Client: My target is an HTH hxlR-type domain-containing protein from Alphaproteobacteria: MTQIPLARRSPVQPDACNLAKAIDVVGDRWTLLILRAALYGVRRFDDFQAELACPRTVLSGRLKKLVEDGLLTKRTYKSPGKRSRPEYVLSPMGLSLRPILIGLTQWGDAWLGQGETPPISFTKAGSKSAIRAAFVDIEGREVRPDQIRPVLRG

The starting design is a 70-residue minibinder: MLLDLDNYSEEDLELFRELARIVYKNGIENDKIFDRSFKKFKERFPNLSEDEAHDQFIDAIIEGALFFIQ

In silico complex, binder last:
Amino acid sequence: MTQIPLARRSPVQPDACNLAKAIDVVGDRWTLLILRAALYGVRRFDDFQAELACPRTVLSGRLKKLVEDGLLTKRTYKSPGKRSRPEYVLSPMGLSLRPILIGLTQWGDAWLGQGETPPISFTKAGSKSAIRAAFVDIEGREVRPDQIRPVLRG
Amino acid sequence: MLLDLDNYSEEDLELFRELARIVYKNGIENDKIFDRSFKKFKERFPNLSEDEAHDQFIDAIIEGALFFIQ
């Protein structure tokens, strides 16, 4: 009798996976670059367009989706004696992506930078100590990657 | 980079956290709460132009929010 090979499966189907939901929100080049720009204080359409060289129609659609998804909040600012201008301000949800984007940037620096000095470094305020992405347990202790275990919830 | 925190006292940073909590709890689009919090910011930094104060206020509430948001 021929033995049937055992199938390999992830512990959770993709349609029940919150990573898949996150990708539906941020899994687009322009979306990630808009969020990066916003984390550096870019808030106005023309400033996004100038920084990203993003086609105007694409930028408009991505900003609208980011507002609908709750990562940006659209607010109008009226400068004294000038026309009102819309601004796109990070929500708490959008701002919570900052550690993830820094981690992705540092991954890109390490693996895709081809030995060149990264154009931006991330340091701890005051001491200017370099930082890296890591997990800590509830007692503040670093958890090595080989110590991290997924546990399926019942 | 939003603000250079080395330019601010601890009392300034505490104000940023207070204003961030109020504004983000009520929503950035809530003009009444936003304007009241912006007025408090301008009282602390009275020498800024209106446009400078607006930009720095939004920077300040984002910096203050980073204290609470993971």

Where does it sit?

Consultant: It spans the target's strand residues Thr73, Arg75, Tyr77, Glu87 and Val89, a loop carrying Arg43 and Arg44, and a helical patch around Pro92 and Leu95. Every structure and binding effect here is a computational judgment from a predicted interface, not a measurement.

Client: What happens with glutamate 29 to serine, in the binder's loop after helix 1?

Consultant: Predicted affinity holds about steady. Glu29 rests against the target's Thr73, while the shorter serine only grazes Thr73 and Lys74. That packing seems dispensable, but the starting design remains the best design so far.

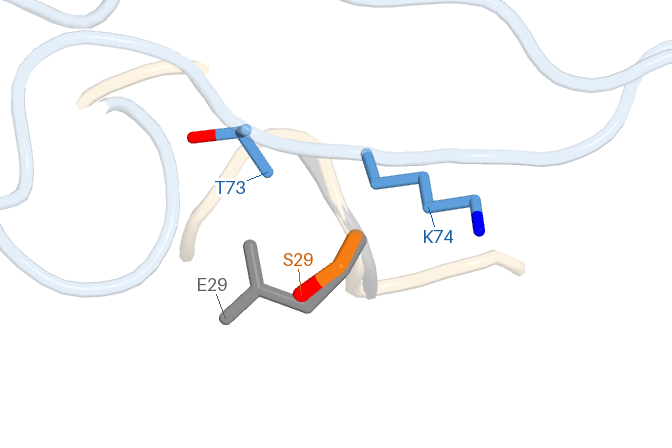
Glutamate 29 to serine, with the old side chain gray, the new one orange, and the target's Thr73 and Lys74 blue. These views use one predicted model apiece and draw its polar contacts as dashes; the discussion ignores those that don't recur across predictions.

Client: And isoleucine 28 to glutamate in that loop, with histidine 54 to phenylalanine in helix 3?

Consultant: This mutant is predicted to bind far more weakly. Ile28 lies against the target's Thr73 and Val89, and His54 meets its Tyr77 and hydrogen-bonds to its Glu87. The mutant cannot be placed reliably, so its contacts are unknown. A charge beside nonpolar valine could hurt, as could a ring unable to make that hydrogen bond.

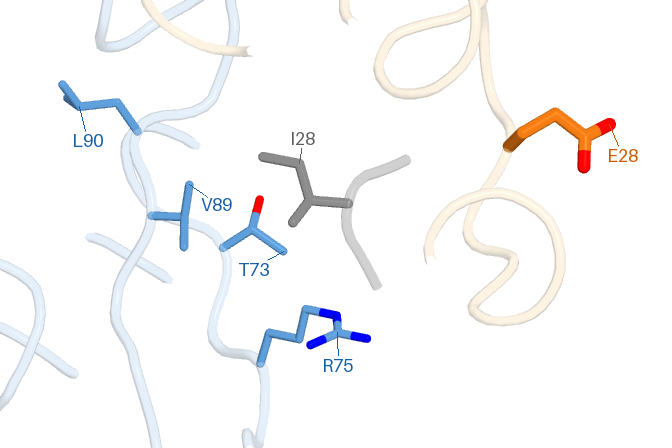
Isoleucine 28 to glutamate, overlaid on the earlier design's pose, near the target's Thr73, Arg75 and Val89.

Client: What about glutamate 50 to aspartate in helix 3, with isoleucine 69 to valine near the C-terminus?

Consultant: The modelled interface is about as good as before. Asp50 keeps the contact with the target's Pro80. Val69 still covers the target's Pro92 and Leu95 but no longer reaches Ser96. The shorter pair appears tolerated, though neither edit is kept.

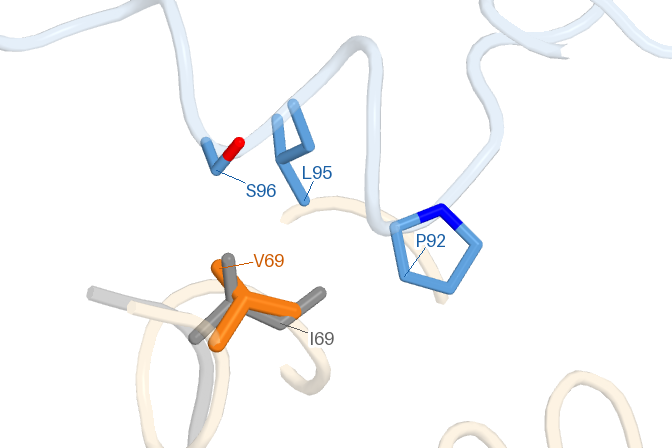
Isoleucine 69 to valine beside the target's Pro92, Leu95 and Ser96.

Client: How about glutamate 14 to alanine in helix 1, with isoleucine 28 to leucine?

Consultant: Predicted affinity hardly moves, so the starting design stays. Position 14 has no stable contact either way. Leu28, like isoleucine, fits against the target's Thr73 and Val89 and makes a backbone hydrogen bond to Arg75. The binder's Asp35 loses its salt bridge to that arginine, with no evident net cost.

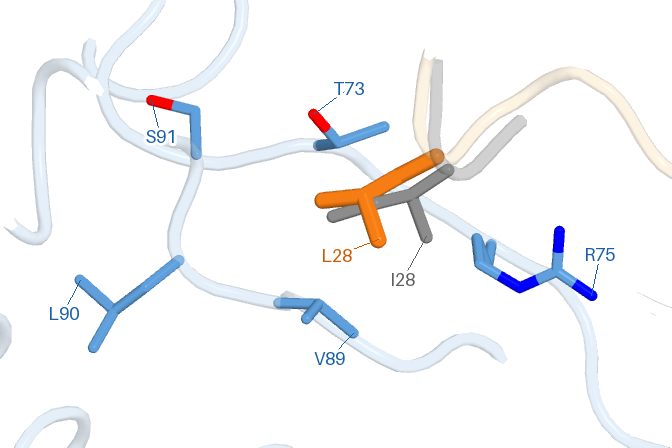
Isoleucine 28 to leucine among the target's Thr73, Arg75 and Val89.

Client: And aspartate 51 to glutamate with aspartate 59 to threonine, both in helix 3?

Consultant: Predicted affinity falls sharply. Asp51 hydrogen-bonds to the target's Tyr77 and Ser79 and pairs with Lys82; the longer glutamate trades these for a salt bridge to Arg44. Thr59 gives up the bridge to the target's Arg43 and only brushes Gly41. The binder's Asp55 also loses its backbone hydrogen bond to Arg43 and its bridge to Arg44. This polar network probably depends on reach and charge, but either edit could be responsible.

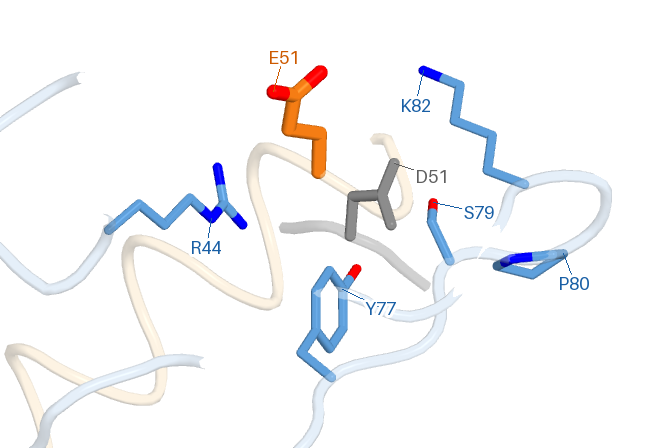
Aspartate 51 to glutamate with the target's Arg44, Tyr77, Ser79 and Lys82.

Client: What does leucine 2 to valine near the N-terminus do, together with histidine 54 to methionine?

Consultant: The modelled interface deteriorates badly. Val2 still touches the target's Tyr40. Met54 stays against the target's Tyr77 but lacks the hydrogen bond to Glu87, and the binder's Asp51 loses its bond to Tyr77. I suspect those missing bonds, although the edits are not separated.

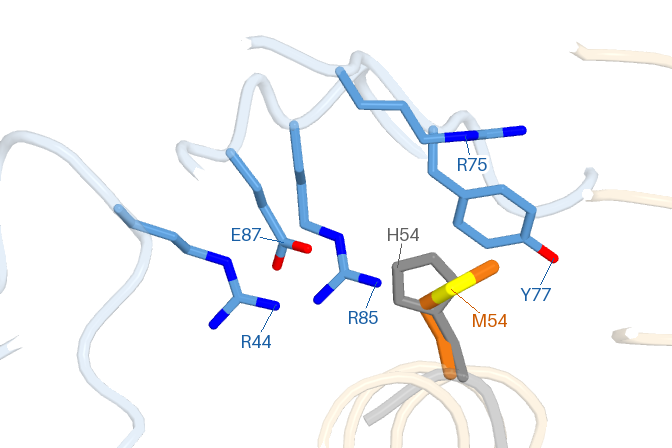
Histidine 54 to methionine near the target's Tyr77 and Glu87.

Client: And glutamate 29 to leucine, in the loop?

Consultant: This mutant is predicted to bind more weakly. Leu29 keeps the contact with the target's Thr73 and adds one with Arg75, so the contacts don't explain the drop. Since glutamate and serine fare alike, the position may prefer a polar side chain.

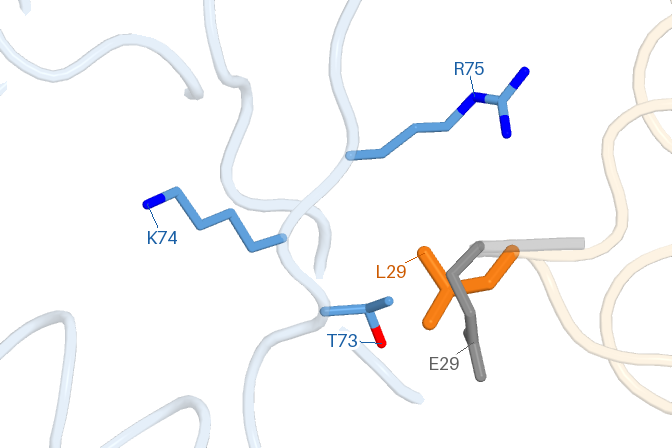
Glutamate 29 to leucine beside the target's Thr73, Lys74 and Arg75.

Client: What about isoleucine 28 to leucine with isoleucine 62 to glutamine, in helix 3?

Consultant: Predicted affinity rises, and this becomes the best design so far, with both edits carried forward. Leu28 preserves isoleucine's contacts. Ile62 touches the target's Leu95, whereas the longer Gln62 reaches Leu90 too. Elsewhere, the binder's Asp6 gains a hydrogen bond to the backbone of the target's Gly126, while its Glu29 and Asp35 lose their links to Thr73 and Arg75. Leu28 brings no gain in the earlier pairing, so glutamine's reach is the likelier cause, though that edit is not isolated.

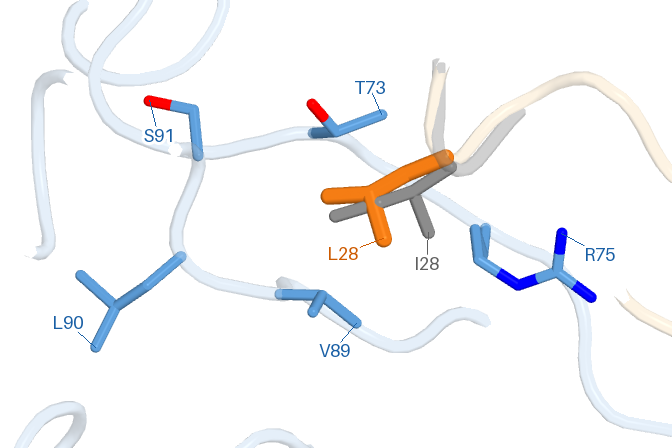
Isoleucine 28 to leucine with the target's Thr73, Arg75, Val89 and Leu90.

Client: From there, what does phenylalanine 34 to leucine do in helix 2?

Consultant: The modelled interface deteriorates. Both side chains lie against the target's Arg75, but an aromatic ring may suit arginine's flat, charged end better. The binder's Tyr24 also loses contact with the target's Ser91, and new contacts from the binder's Met1 and His54 apparently don't compensate.

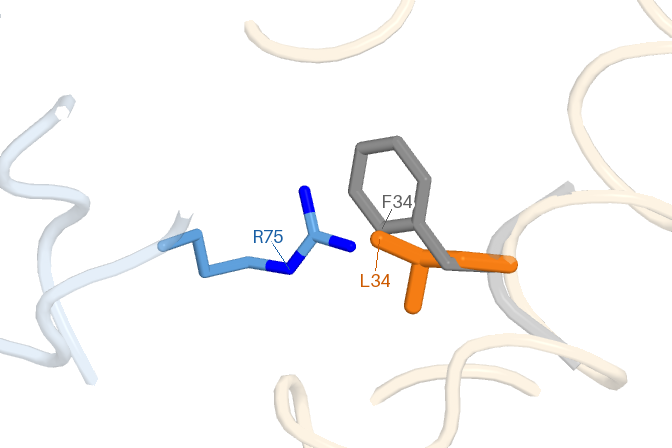
Phenylalanine 34 to leucine beside the target's Arg75.

Client: And phenylalanine 34 to leucine with aspartate 55 to valine, in helix 3?

Consultant: Predicted affinity falls steeply. Leu34 again meets the target's Arg75. Asp55, despite sitting near the target's negative Glu87, forms salt bridges with Arg43 and Arg44 and a backbone hydrogen bond to Arg43; valine merely skims Arg43. Because Leu34 alone costs less, the extra loss points to position 55, probably to its missing charge.

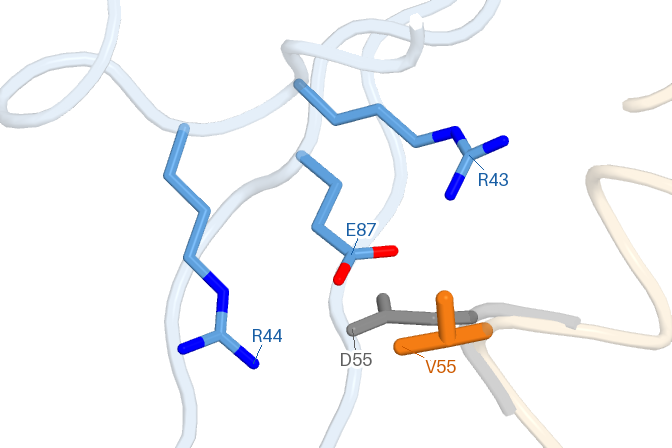
Aspartate 55 to valine near the target's Arg43, Arg44 and Glu87.

Client: How about aspartate 6 to glutamate in the N-terminal loop, with histidine 54 to glutamate?

Consultant: That mutant is predicted to bind much more weakly. Glu6 keeps Asp6's salt bridge to the target's Lys128 but loses the bond to Gly126. Glu54 touches the target's Tyr77 without bonding to Glu87, which may repel it. The binder's Glu50 also leaves the target's Pro80, and Asp51 drops its bond to Ser79. Every replacement of His54 so far accompanies a large loss, though always alongside another edit.

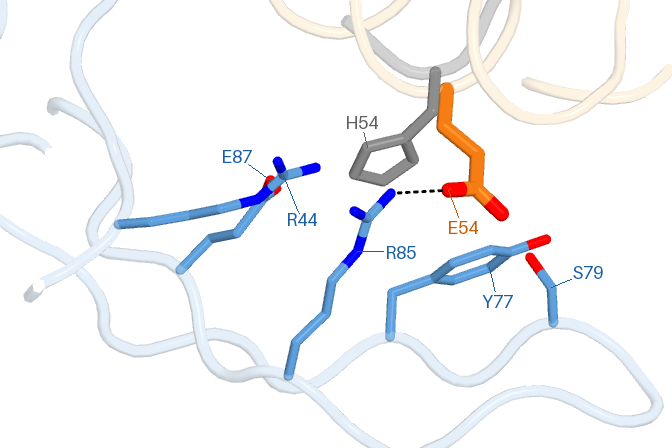
Histidine 54 to glutamate with the target's Tyr77, Ser79 and Glu87.

Client: What about glutamate 18 to arginine in helix 1, with glutamine 62 to asparagine?

Consultant: There is a large fall in predicted affinity. Asn62 retains the target's Leu95 but not Leu90, which fits the idea that length matters here. Position 18 makes no lasting contact in either form, yet reversing its charge could affect the binder's fold or its attraction to this arginine-rich site.

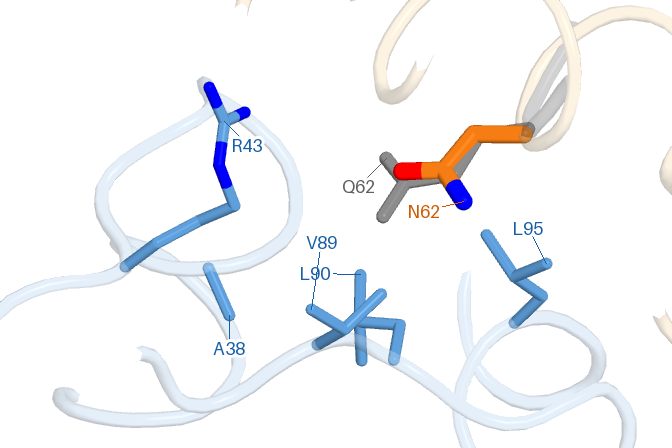
Glutamine 62 to asparagine near the target's Leu90 and Leu95.

Client: And lysine 40 to glutamate, in helix 2?

Consultant: Predicted binding is essentially unchanged, and the edit is not kept. Neither side chain engages the target consistently, which probably explains why this charge reversal is tolerated.

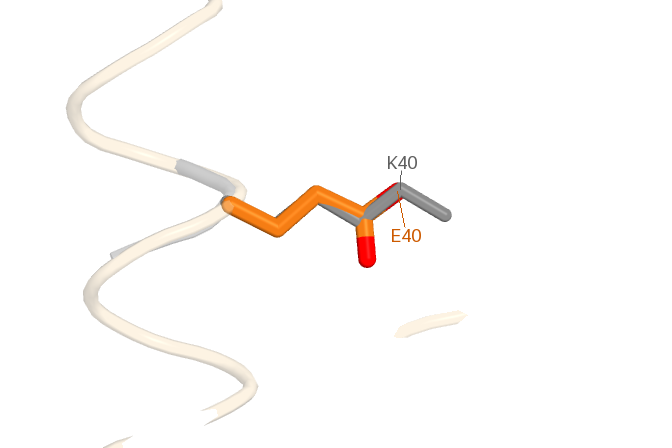
Lysine 40 to glutamate, with no target residue near enough to draw.

Client: What does aspartate 31 to tryptophan do in the same helix?

Consultant: The modelled interface deteriorates severely. Asp31 forms a salt bridge with the target's Arg75, while tryptophan finds no stable partner. That charge pair is probably important, although tryptophan's bulk may add to the damage.

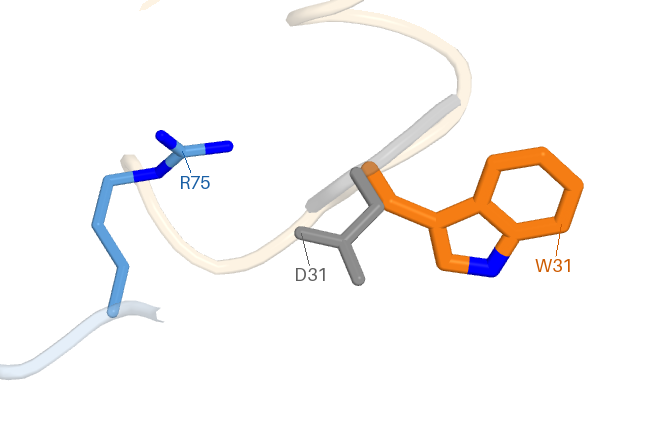
Aspartate 31 to tryptophan beside the target's Arg75.

Client: And leucine 2 to isoleucine?

Consultant: Predicted affinity stays about level, so Leu2 remains. Leucine rests on the target's Leu39 and Tyr40, and isoleucine makes only glancing contact with them. Close packing at this position seems to contribute little.

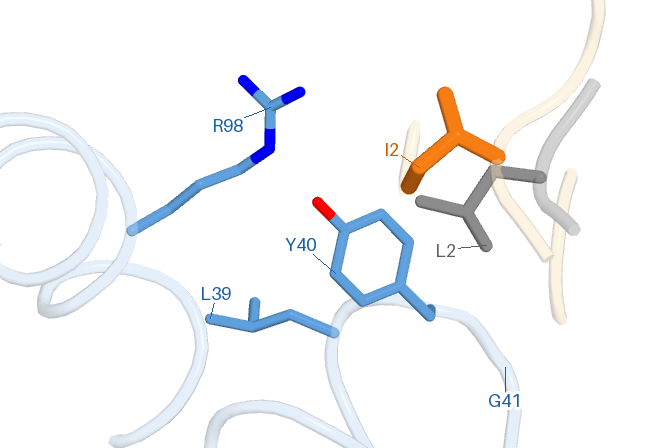
Leucine 2 to isoleucine near the target's Leu39 and Tyr40.

Client: How about leucine 28 to glycine with aspartate 59 to threonine?

Consultant: Far weaker binding is predicted. Gly28 loses the target's Val89 and the backbone hydrogen bond to Arg75, scarcely reaching Thr73 or Arg75. Thr59 again forfeits the salt bridge to the target's Arg43, and the binder's Leu2, Tyr24 and Asp55 lose contacts too. Lost packing, a floppier loop and lost charge are all plausible causes.

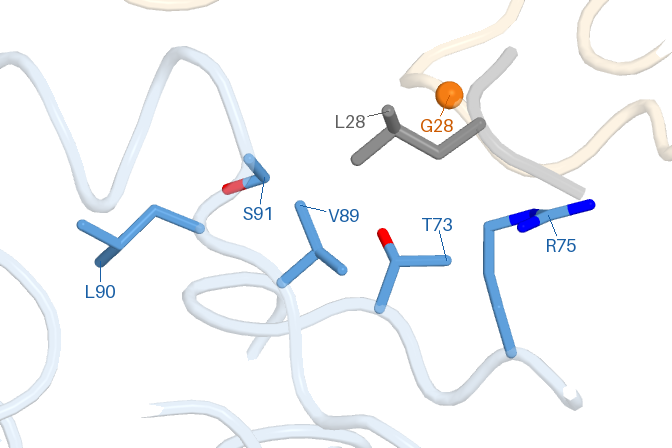
Leucine 28 to glycine among the target's Thr73, Arg75 and Val89.

Client: And alanine 65 to methionine, in helix 3?

Consultant: The modelled interface improves, making this the best design so far. Alanine hardly reaches the target's Leu95, whereas methionine settles against both Pro92 and Leu95. Its long, flexible side chain probably covers nonpolar surface that alanine leaves open.

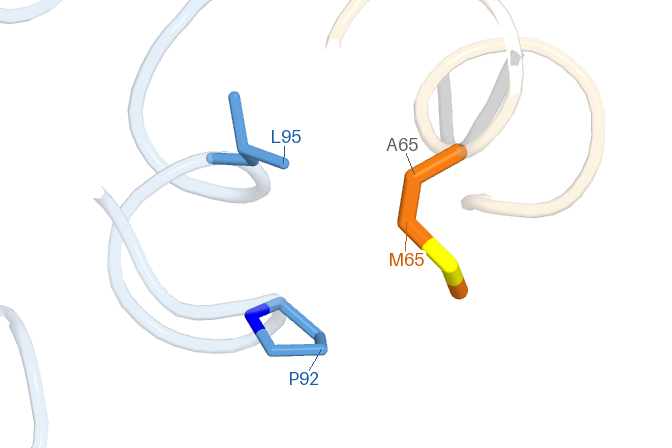
Alanine 65 to methionine beside the target's Pro92 and Leu95.

Client: Which design comes out best overall?

Consultant: The one combining isoleucine 28 to leucine, isoleucine 62 to glutamine and alanine 65 to methionine. It is predicted to bind far more tightly than the start, with a confidently modelled interface. Its sequence is: MLLDLDNYSEEDLELFRELARIVYKNGLENDKIFDRSFKKFKERFPNLSEDEAHDQFIDAIQEGMLFFIQ

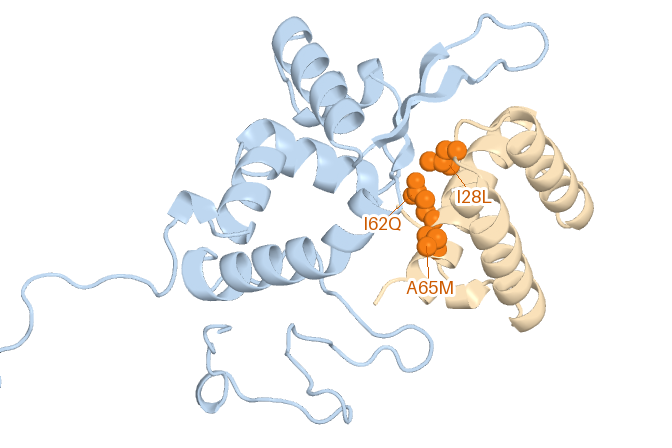
The final complex, with the target pale blue, the binder pale orange and side chains that differ from the start as orange spheres.

Client: So what does this target want from a binder?

Consultant: The predictions favor acidic side chains facing its arginines: the binder's Asp31 at Arg75, Asp55 at Arg43 and Arg44, and probably Asp59 at Arg43. Aromatic Phe34 also suits the target's Arg75 better than leucine does. On evidence from paired edits, they favor keeping the binder's Asp51 and His54 for hydrogen bonds to the target's Tyr77, Ser79 and Glu87.

For packing, they favor leucine or isoleucine at binder position 28 against the target's Thr73 and Val89. Around the target's Leu90, Pro92 and Leu95, they favor side chains with reach, namely Met65 and probably Gln62.

They argue against removing those acids, lengthening Asp51, replacing His54, shrinking position 28 or 62, or putting leucine at 29. Binder positions 2, 14, 40, 50 and 69 appear to have some room for change.